A nanobody against a PF05258 family protein from Leptospira borgpetersenii

The target is a PF05258 family protein from the bacterium Leptospira borgpetersenii, and the sequence used may be one domain of it: MKEDLIPSKKIETSEFNVILSQMGITEDNLRERIFVHTLRNRWKEIVGPVFASHSEIDSIRSNRLRILVSHNAYKQELLFLQNRIIRESVRFVGKGIVRSIEISIGKLTTFYSPVLPETKEKKA

The site lies near its amino terminus, where loops and helices present a mixture of hydrophobic and charged side chains. The binder is a nanobody of 124 residues, starting from this sequence: QVKLEESGGGSVQTGGSLRLTCAASGRTSDLLFVGWFRQAPGKEREFVSGILPPFGSTGYADSVKGRFTISRDNAKNTVDLQMNSLKPEDTAIYYCAADTLEDLSGKFSKLAYWGQGTQVTVSS

Predicted complex (target, then binder):
Amino acid sequence: MKEDLIPSKKIETSEFNVILSQMGITEDNLRERIFVHTLRNRWKEIVGPVFASHSEIDSIRSNRLRILVSHNAYKQELLFLQNRIIRESVRFVGKGIVRSIEISIGKLTTFYSPVLPETKEKKA
Amino acid sequence: QVKLEESGGGSVQTGGSLRLTCAASGRTSDLLFVGWFRQAPGKEREFVSGILPPFGSTGYADSVKGRFTISRDNAKNTVDLQMNSLKPEDTAIYYCAADTLEDLSGKFSKLAYWGQGTQVTVSS
Repeated sequence: MKEDLIPSKKIETSEFNVILSQMGITEDNLRERIFVHTLRNRWKEIVGPVFASHSEIDSIRSNRLRILVSHNAYKQELLFLQNRIIRESVRFVGKGIVRSIEISIGKLTTFYSPVLPETKEKKA
Repeated sequence: QVKLEESGGGSVQTGGSLRLTCAASGRTSDLLFVGWFRQAPGKEREFVSGILPPFGSTGYADSVKGRFTISRDNAKNTVDLQMNSLKPEDTAIYYCAADTLEDLSGKFSKLAYWGQGTQVTVSS
């Protein structure tokens, strides 16, 4: 009968925006983070294992997927894959989210980072 | 489907501490937001604290900042709220609530999953 037990009260959109602001996040920023998170989880599928180990998704900005690569050689190869990356992204985040890619050379995060809280504990 | 169960409520004197736990079960891999809300008799529900498990971002209502700390145990799928320096005005039923990635595909305007609540009573 009921698949989901929801209390008698709902959260209005404006109240939820206040909650997000207290977390340092706008609704648009949260959506961008969700899309980035989703594509990061599928990155190896999208570009293959070799490119996935030498690149990482930085952000999505104005429908541009910003990618960091460890070496200039990977930049040219990933640029040739742009249409594939866009097409595959539709499967995971939908149309119109990624319309082009931008590639920068830089130092990749040295940890392959599970998504974990960065909150520091304070011990006495 | 995600089920949420709160525990750790009870009675305490002003200045005391309590630790609430929200245990999530079911399809928890897609958890995006987990938060604590409270409702005192005759008052509207209010946001207390929240966490975005994929990103580690946390937030607090102004009335509890510095006194309450939210944390997550990824292995146990639990979210804890450590409540210190409790005051009589913290007396309320505390609810755990969550959204998943699927539930946010269109909007972040409602929380799909709620626990049954746990009573916290702070006496002077």

All structures and effects on binding described here are computed predictions, and none has been measured. Residues are numbered sequentially along each chain, without an antibody numbering scheme. Every mutation is in the binder, and each design is made from, and compared with, the best so far, called the reference.

At the start, the binder's Phe33, Phe37 and Phe47 gather around the target's Ile19, while its Arg45 forms a salt bridge with the target's Glu15. The loops CDR1, CDR2 and CDR3 all touch the site.

The first design has glycine in place of Pro53, arginine in place of Pro54 and asparagine in place of Gly59, all in CDR2. Its predicted interaction loses much strength against the reference. Pro54 rests on the target's His37, Gly59 grazes the target's Gln22 and Met23, and Pro53 has no lasting contact. The variant cannot be placed reliably, but removing both prolines may loosen a loop that they hold in shape.

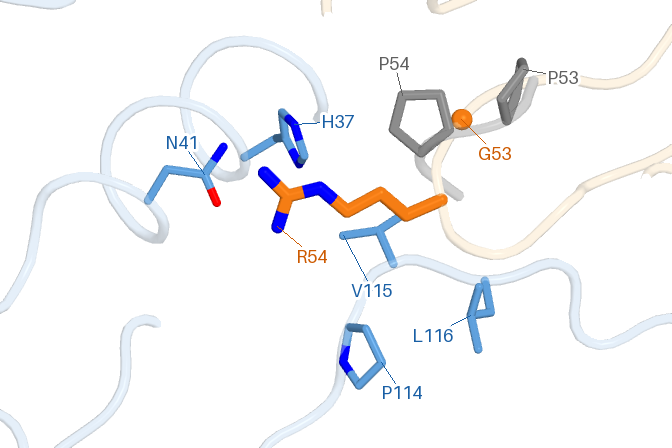
Arginine in place of Pro54 and glycine in place of Pro53, laid onto the reference pose near the target's His37 and Asn41, with old side chains gray, new ones orange and target residues blue. Here and below, any dashes link polar atoms that lie close in one sampled model; some don't hold up in repeat predictions, and the text doesn't count them.

With serine in place of Gly106 and histidine in place of Tyr113, both in CDR3, the predicted affinity is about the same. Position 106 gives up a faint touch on the target's Arg31, and position 113 makes no stable contact either way. The pose shifts: the binder's Leu104 and Lys110 reach the target's Phe16, and Lys107 gains a backbone hydrogen bond to the target's Thr13, while Phe108 leaves the target's Leu30. Gains and losses seem to balance, and the reference stands.

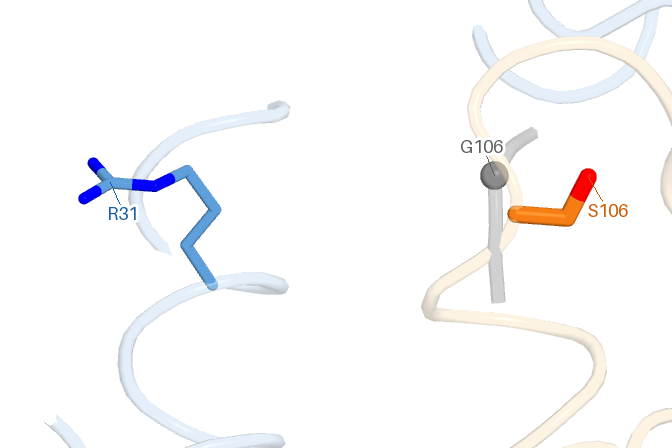
Serine in place of Gly106, with the target's Arg31.

Another design combines valine in place of Pro54, asparagine in place of Gly59 and serine in place of Tyr113. The computed outcome is negative for binding, and the pose is uncertain. Valine could still pack against the target's His37, but it lacks proline's restraint on the backbone. Asparagine may also crowd the target's Gln22 and Met23, where glycine needs almost no room.

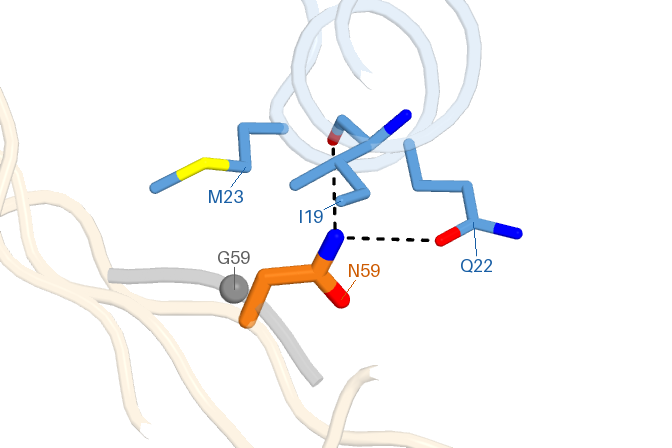
Asparagine in place of Gly59, with the target's Ile19, Gln22 and Met23.

Methionine in place of Phe55, arginine in place of Gly56 and isoleucine in place of Phe108 together compromise the predicted affinity. In the reference, Phe55 of CDR2 lies across the target's Leu30, Arg33, Ile34 and His37, Phe108 of CDR3 covers the target's Phe16 and Leu30, and Gly56 brushes the target's Pro117 and Glu118. No dependable pose emerges. Both replacements for phenylalanine are hydrophobic, so the broad, flat shape of the rings may be what is missed.

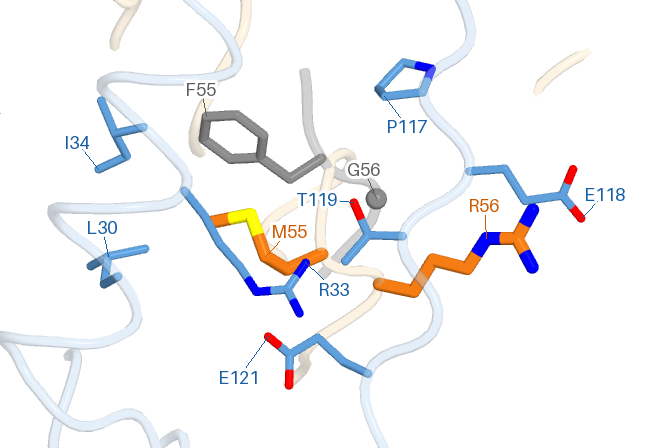
Methionine in place of Phe55 and arginine in place of Gly56, with the target's Leu30, Arg33, Ile34, Pro117 and Glu118.

With isoleucine in place of Pro53 and asparagine in place of Phe108, the modelled complex is less stable. Its geometry is unresolved, but a small polar amide is probably a poor substitute for a ring lying on the target's Phe16 and Leu30. Pro53 has no firm contact to lose, so any cost there presumably comes through loop shape.

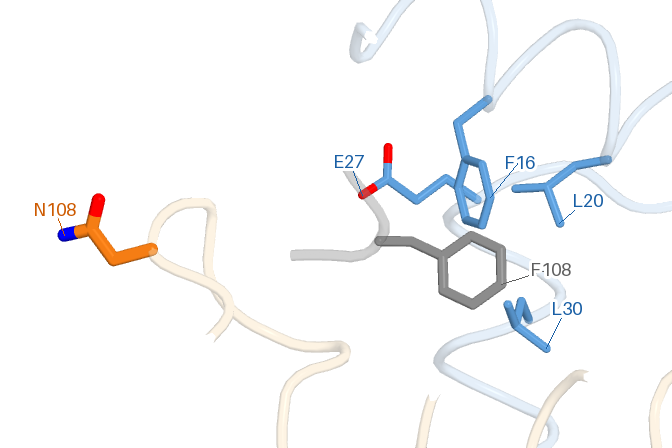
Asparagine in place of Phe108, laid onto the reference pose by the target's Phe16, Leu20, Glu27 and Leu30.

Given tyrosine in place of both Leu32 and Phe55, the binder is predicted to bind less tightly and finds no clear pose. Leu32, in CDR1, shares the target's Ile34 with Phe55. A larger ring at 32 may not fit, and a hydroxyl at 55 is costly to bury without a hydrogen-bond partner. Either could be responsible.

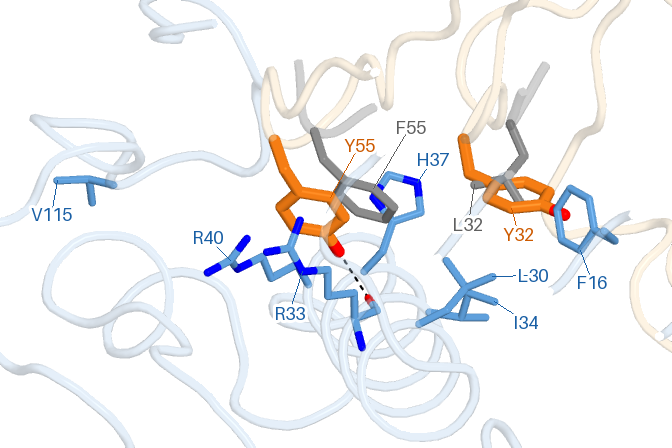
Tyrosine in place of Leu32 and Phe55, with the target's Leu30, Arg33, Ile34 and His37.

The next design has serine in place of Phe55 and leucine in place of Tyr113. Its computed interaction is far weaker than the reference's, with no trustworthy pose. Serine is too small to span the target's helix from Leu30 to His37. Since Tyr113 makes no regular contact, the lost ring at 55 is the likelier cause.

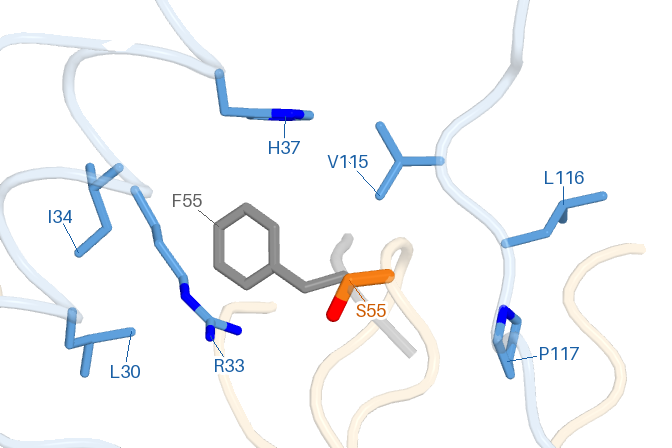
Serine in place of Phe55, laid onto the reference pose by the target's Leu30, Arg33, Ile34 and His37.

With valine in place of Leu32 and alanine in place of Gly106, the expected affinity is essentially unchanged. Valine keeps the contact with the target's Ile34, suggesting that a smaller aliphatic group suffices, and alanine loses only the light touch on the target's Arg31. As the pose moves, the binder's Trp114 trades the target's Pro7 for Lys9, and Phe108 slips off the target's Leu30. The starting design remains the reference.

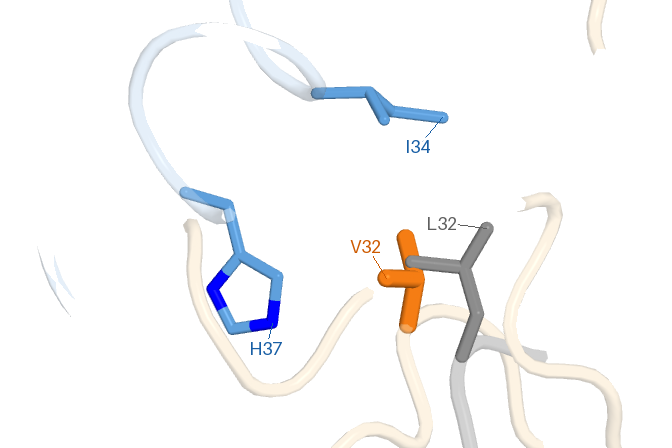
Valine in place of Leu32, with the target's Ile34 and His37.

Isoleucine in place of Leu104, alanine in place of Gly106 and tyrosine in place of Phe108 give a computed outcome that is strongly negative for binding. The variant has no settled position. Alanine at 106 is tolerated in the previous design and Leu104 has no persistent contact, so suspicion falls on the new hydroxyl near the target's Phe16 and Leu30, although isoleucine could also alter the loop.

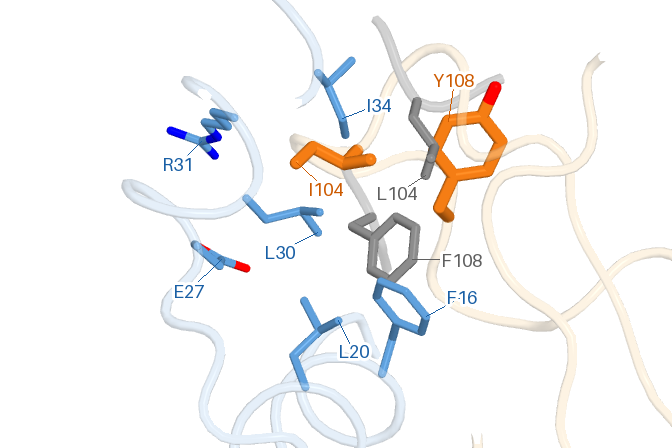
Isoleucine in place of Leu104 and tyrosine in place of Phe108, with the target's Phe16, Leu20, Glu27 and Leu30.

Phenylalanine in place of both Leu104 and Leu111, in CDR3, boosts the predicted affinity. Phe111 keeps leucine's contacts with the target's Ile11 and Phe16 and extends to Ile19, plausibly filling this hydrophobic patch better. Phe104, like the leucine before it, has no consistent partner. The binder's Arg45 also gains a hydrogen bond to the backbone of the target's Ser8. Both mutations pass into the new reference.

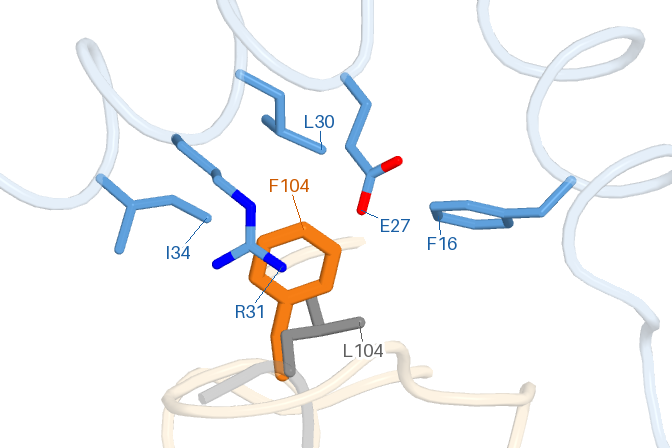
Phenylalanine in place of Leu104, with the target's Phe16, Glu27, Leu30, Arg31 and Ile34.

With phenylalanine in place of Leu32, glutamate in place of Lys110 and leucine in place of Phe111, the modelled complex is much less stable and its arrangement is unclear. Position 32 again brings a ring to the target's Ile34, and position 111 reverts to a residue that earlier fell short of the target's Ile19. Lys110 only skims the target's Lys9 and Ile11; a glutamate might pair with that lysine, but the design as a whole shows no benefit.

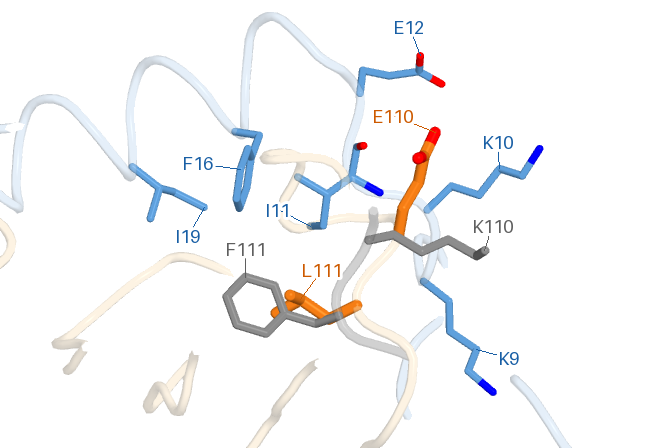
Leucine in place of Phe111 and glutamate in place of Lys110, laid onto the reference pose by the target's Lys9, Ile11, Phe16 and Ile19.

Carrying tryptophan in place of Gly50 and aspartate in place of both Leu101 and Ser109, the binder is expected to bind far less tightly. No convincing pose is found. Gly50, in CDR2, just reaches the target's Met23 and may have no room for an indole. Leu101, in CDR3, lies against the target's Ile34, an unpromising neighbor for a charge, while Ser109 has no fixed contact.

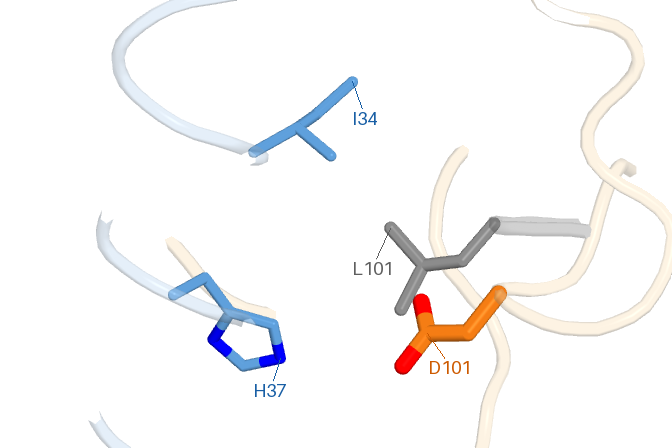
Aspartate in place of Leu101, laid onto the reference pose by the target's Ile34 and His37.

A further design has asparagine in place of Ser57, isoleucine in place of Asp99 and leucine in place of Lys110. Its predicted interaction gains strength over the reference. Asn57, in CDR2, keeps serine's hydrogen bond to the target's Arg33 and adds one to the backbone of the target's Met23. In CDR3, Asp99 hardly meets the target's Phe16, whereas Ile99 packs against it and Ile11. Leu110 settles on the target's Lys10, Thr13 and Phe16 and bonds backbone to backbone with Ile11.

Nearby, the binder's Ala112 bonds to the backbone of the target's Lys9 and touches Ile11, so CDR3 pairs with the target's loop much as a strand would. The binder's Leu52 moves from the target's Leu30 to Ile25, Phe108 leaves the target's Glu27, and Phe111 leaves the target's Phe16. Exchanging charges for hydrophobic groups probably suits this greasy surface, though the mutations cannot be credited separately. All three enter the reference.

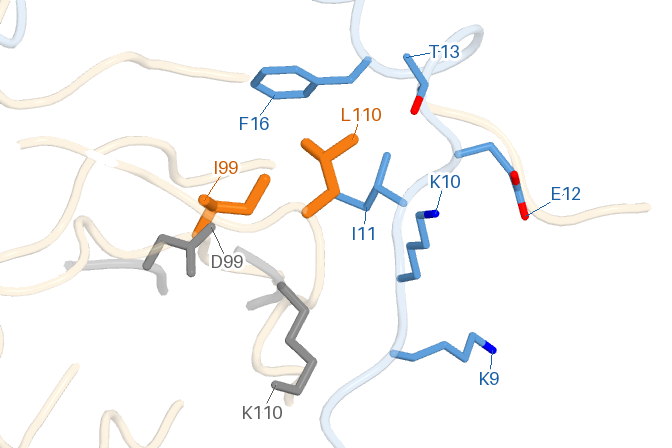
Leucine in place of Lys110 and isoleucine in place of Asp99, with the target's Lys9, Lys10, Ile11, Thr13 and Phe16.

With valine in place of Leu101, leucine in place of Ser105 and isoleucine in place of Phe111, the predicted affinity is higher. Position 105 exchanges a backbone hydrogen bond with the target's Phe92 for packing on the target's Ile34 and Phe35, which may outweigh Val101's looser hold on Ile34. Phe111 has by now moved to the target's Lys10, and Ile111 only grazes Lys9 and Lys10, so the ring seems dispensable in this setting.

The binder's Phe104 gains the target's Phe16 and Glu27, and Leu32 gains the target's Leu30. Meanwhile Pro54, Ile99 and Phe108 lose the target's His37, Ile11 and Phe16, respectively. This design becomes the reference.

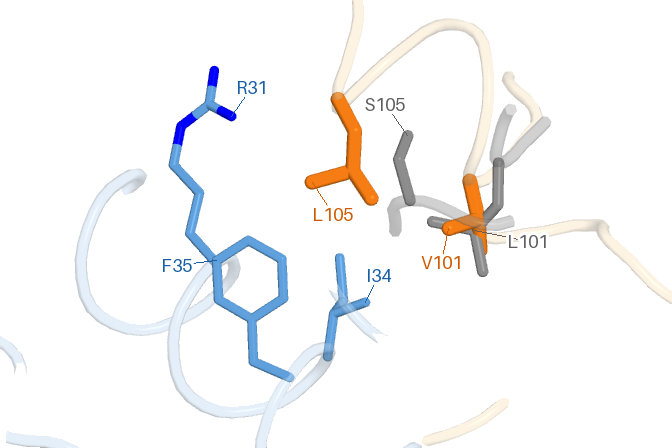
Leucine in place of Ser105 and valine in place of Leu101, with the old binder laid onto the new pose by the target's Arg31, Ile34 and Phe35.

Glutamine in place of Leu32, alanine in place of Gly59 and isoleucine in place of Ala112 give a computed result that is strongly unfavorable for binding, with no well-defined pose. Glutamine brings a polar group to the target's Leu30 and Ile34, and alanine may crowd the target's Gln22 and Met23. A branched side chain at 112 could disturb the backbone bond with the target's Lys9 and the fit against Ile11.

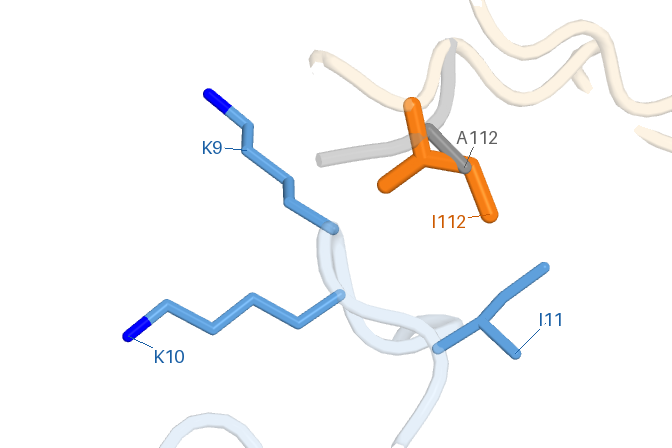
Isoleucine in place of Ala112, laid onto the reference pose by the target's Lys9, Lys10 and Ile11.

The best design is therefore the one carrying Asn57, Ile99, Val101, Phe104, Leu105, Leu110 and Ile111. It is predicted to bind far better than the start, with moderate confidence in its interface: QVKLEESGGGSVQTGGSLRLTCAASGRTSDLLFVGWFRQAPGKEREFVSGILPPFGNTGYADSVKGRFTISRDNAKNTVDLQMNSLKPEDTAIYYCAAITVEDFLGKFSLIAYWGQGTQVTVSS

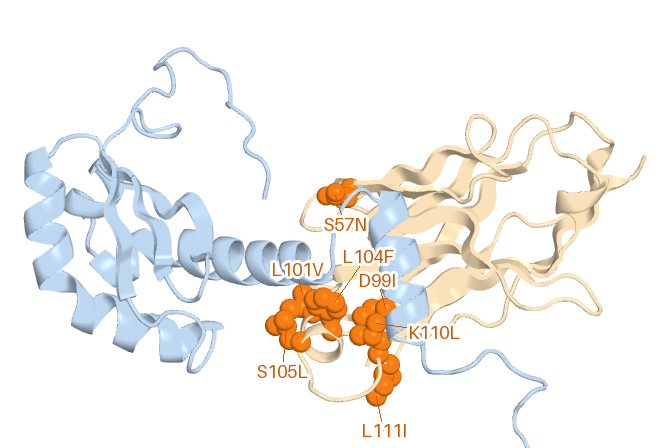
The whole final complex, with the target pale blue, the binder pale orange and side chains that differ from the start as orange spheres.

Against this target, the predictions favor broad hydrophobic coverage edged with hydrogen bonds. The binder's Phe33, Phe37 and Phe47 surround the target's Ile19, and its Ile99, Phe104 and Leu110 cover the target's Phe16. The helix bearing the target's Leu30, Ile34 and Phe35 takes phenylalanines at 55 and 104, leucine at 105 and a modest aliphatic residue at 32. The main polar links run from the binder's Arg45 to the target's Glu15, from Asn57 to the target's Arg33 and Met23 backbone, and from the backbones of Leu110 and Ala112 to the target's Ile11 and Lys9, with Trp114 lying along the same loop.

The predictions disfavor designs that replace Phe55, Phe108 or the CDR2 prolines, although Phe108 and the prolines end without a firm contact. They also disfavor designs that enlarge Gly50, Gly59 or Ala112, put a ring or polar group at 32, or place a charge at 101 or 110. Because every mutation is tested in company, these preferences are inferences from combinations.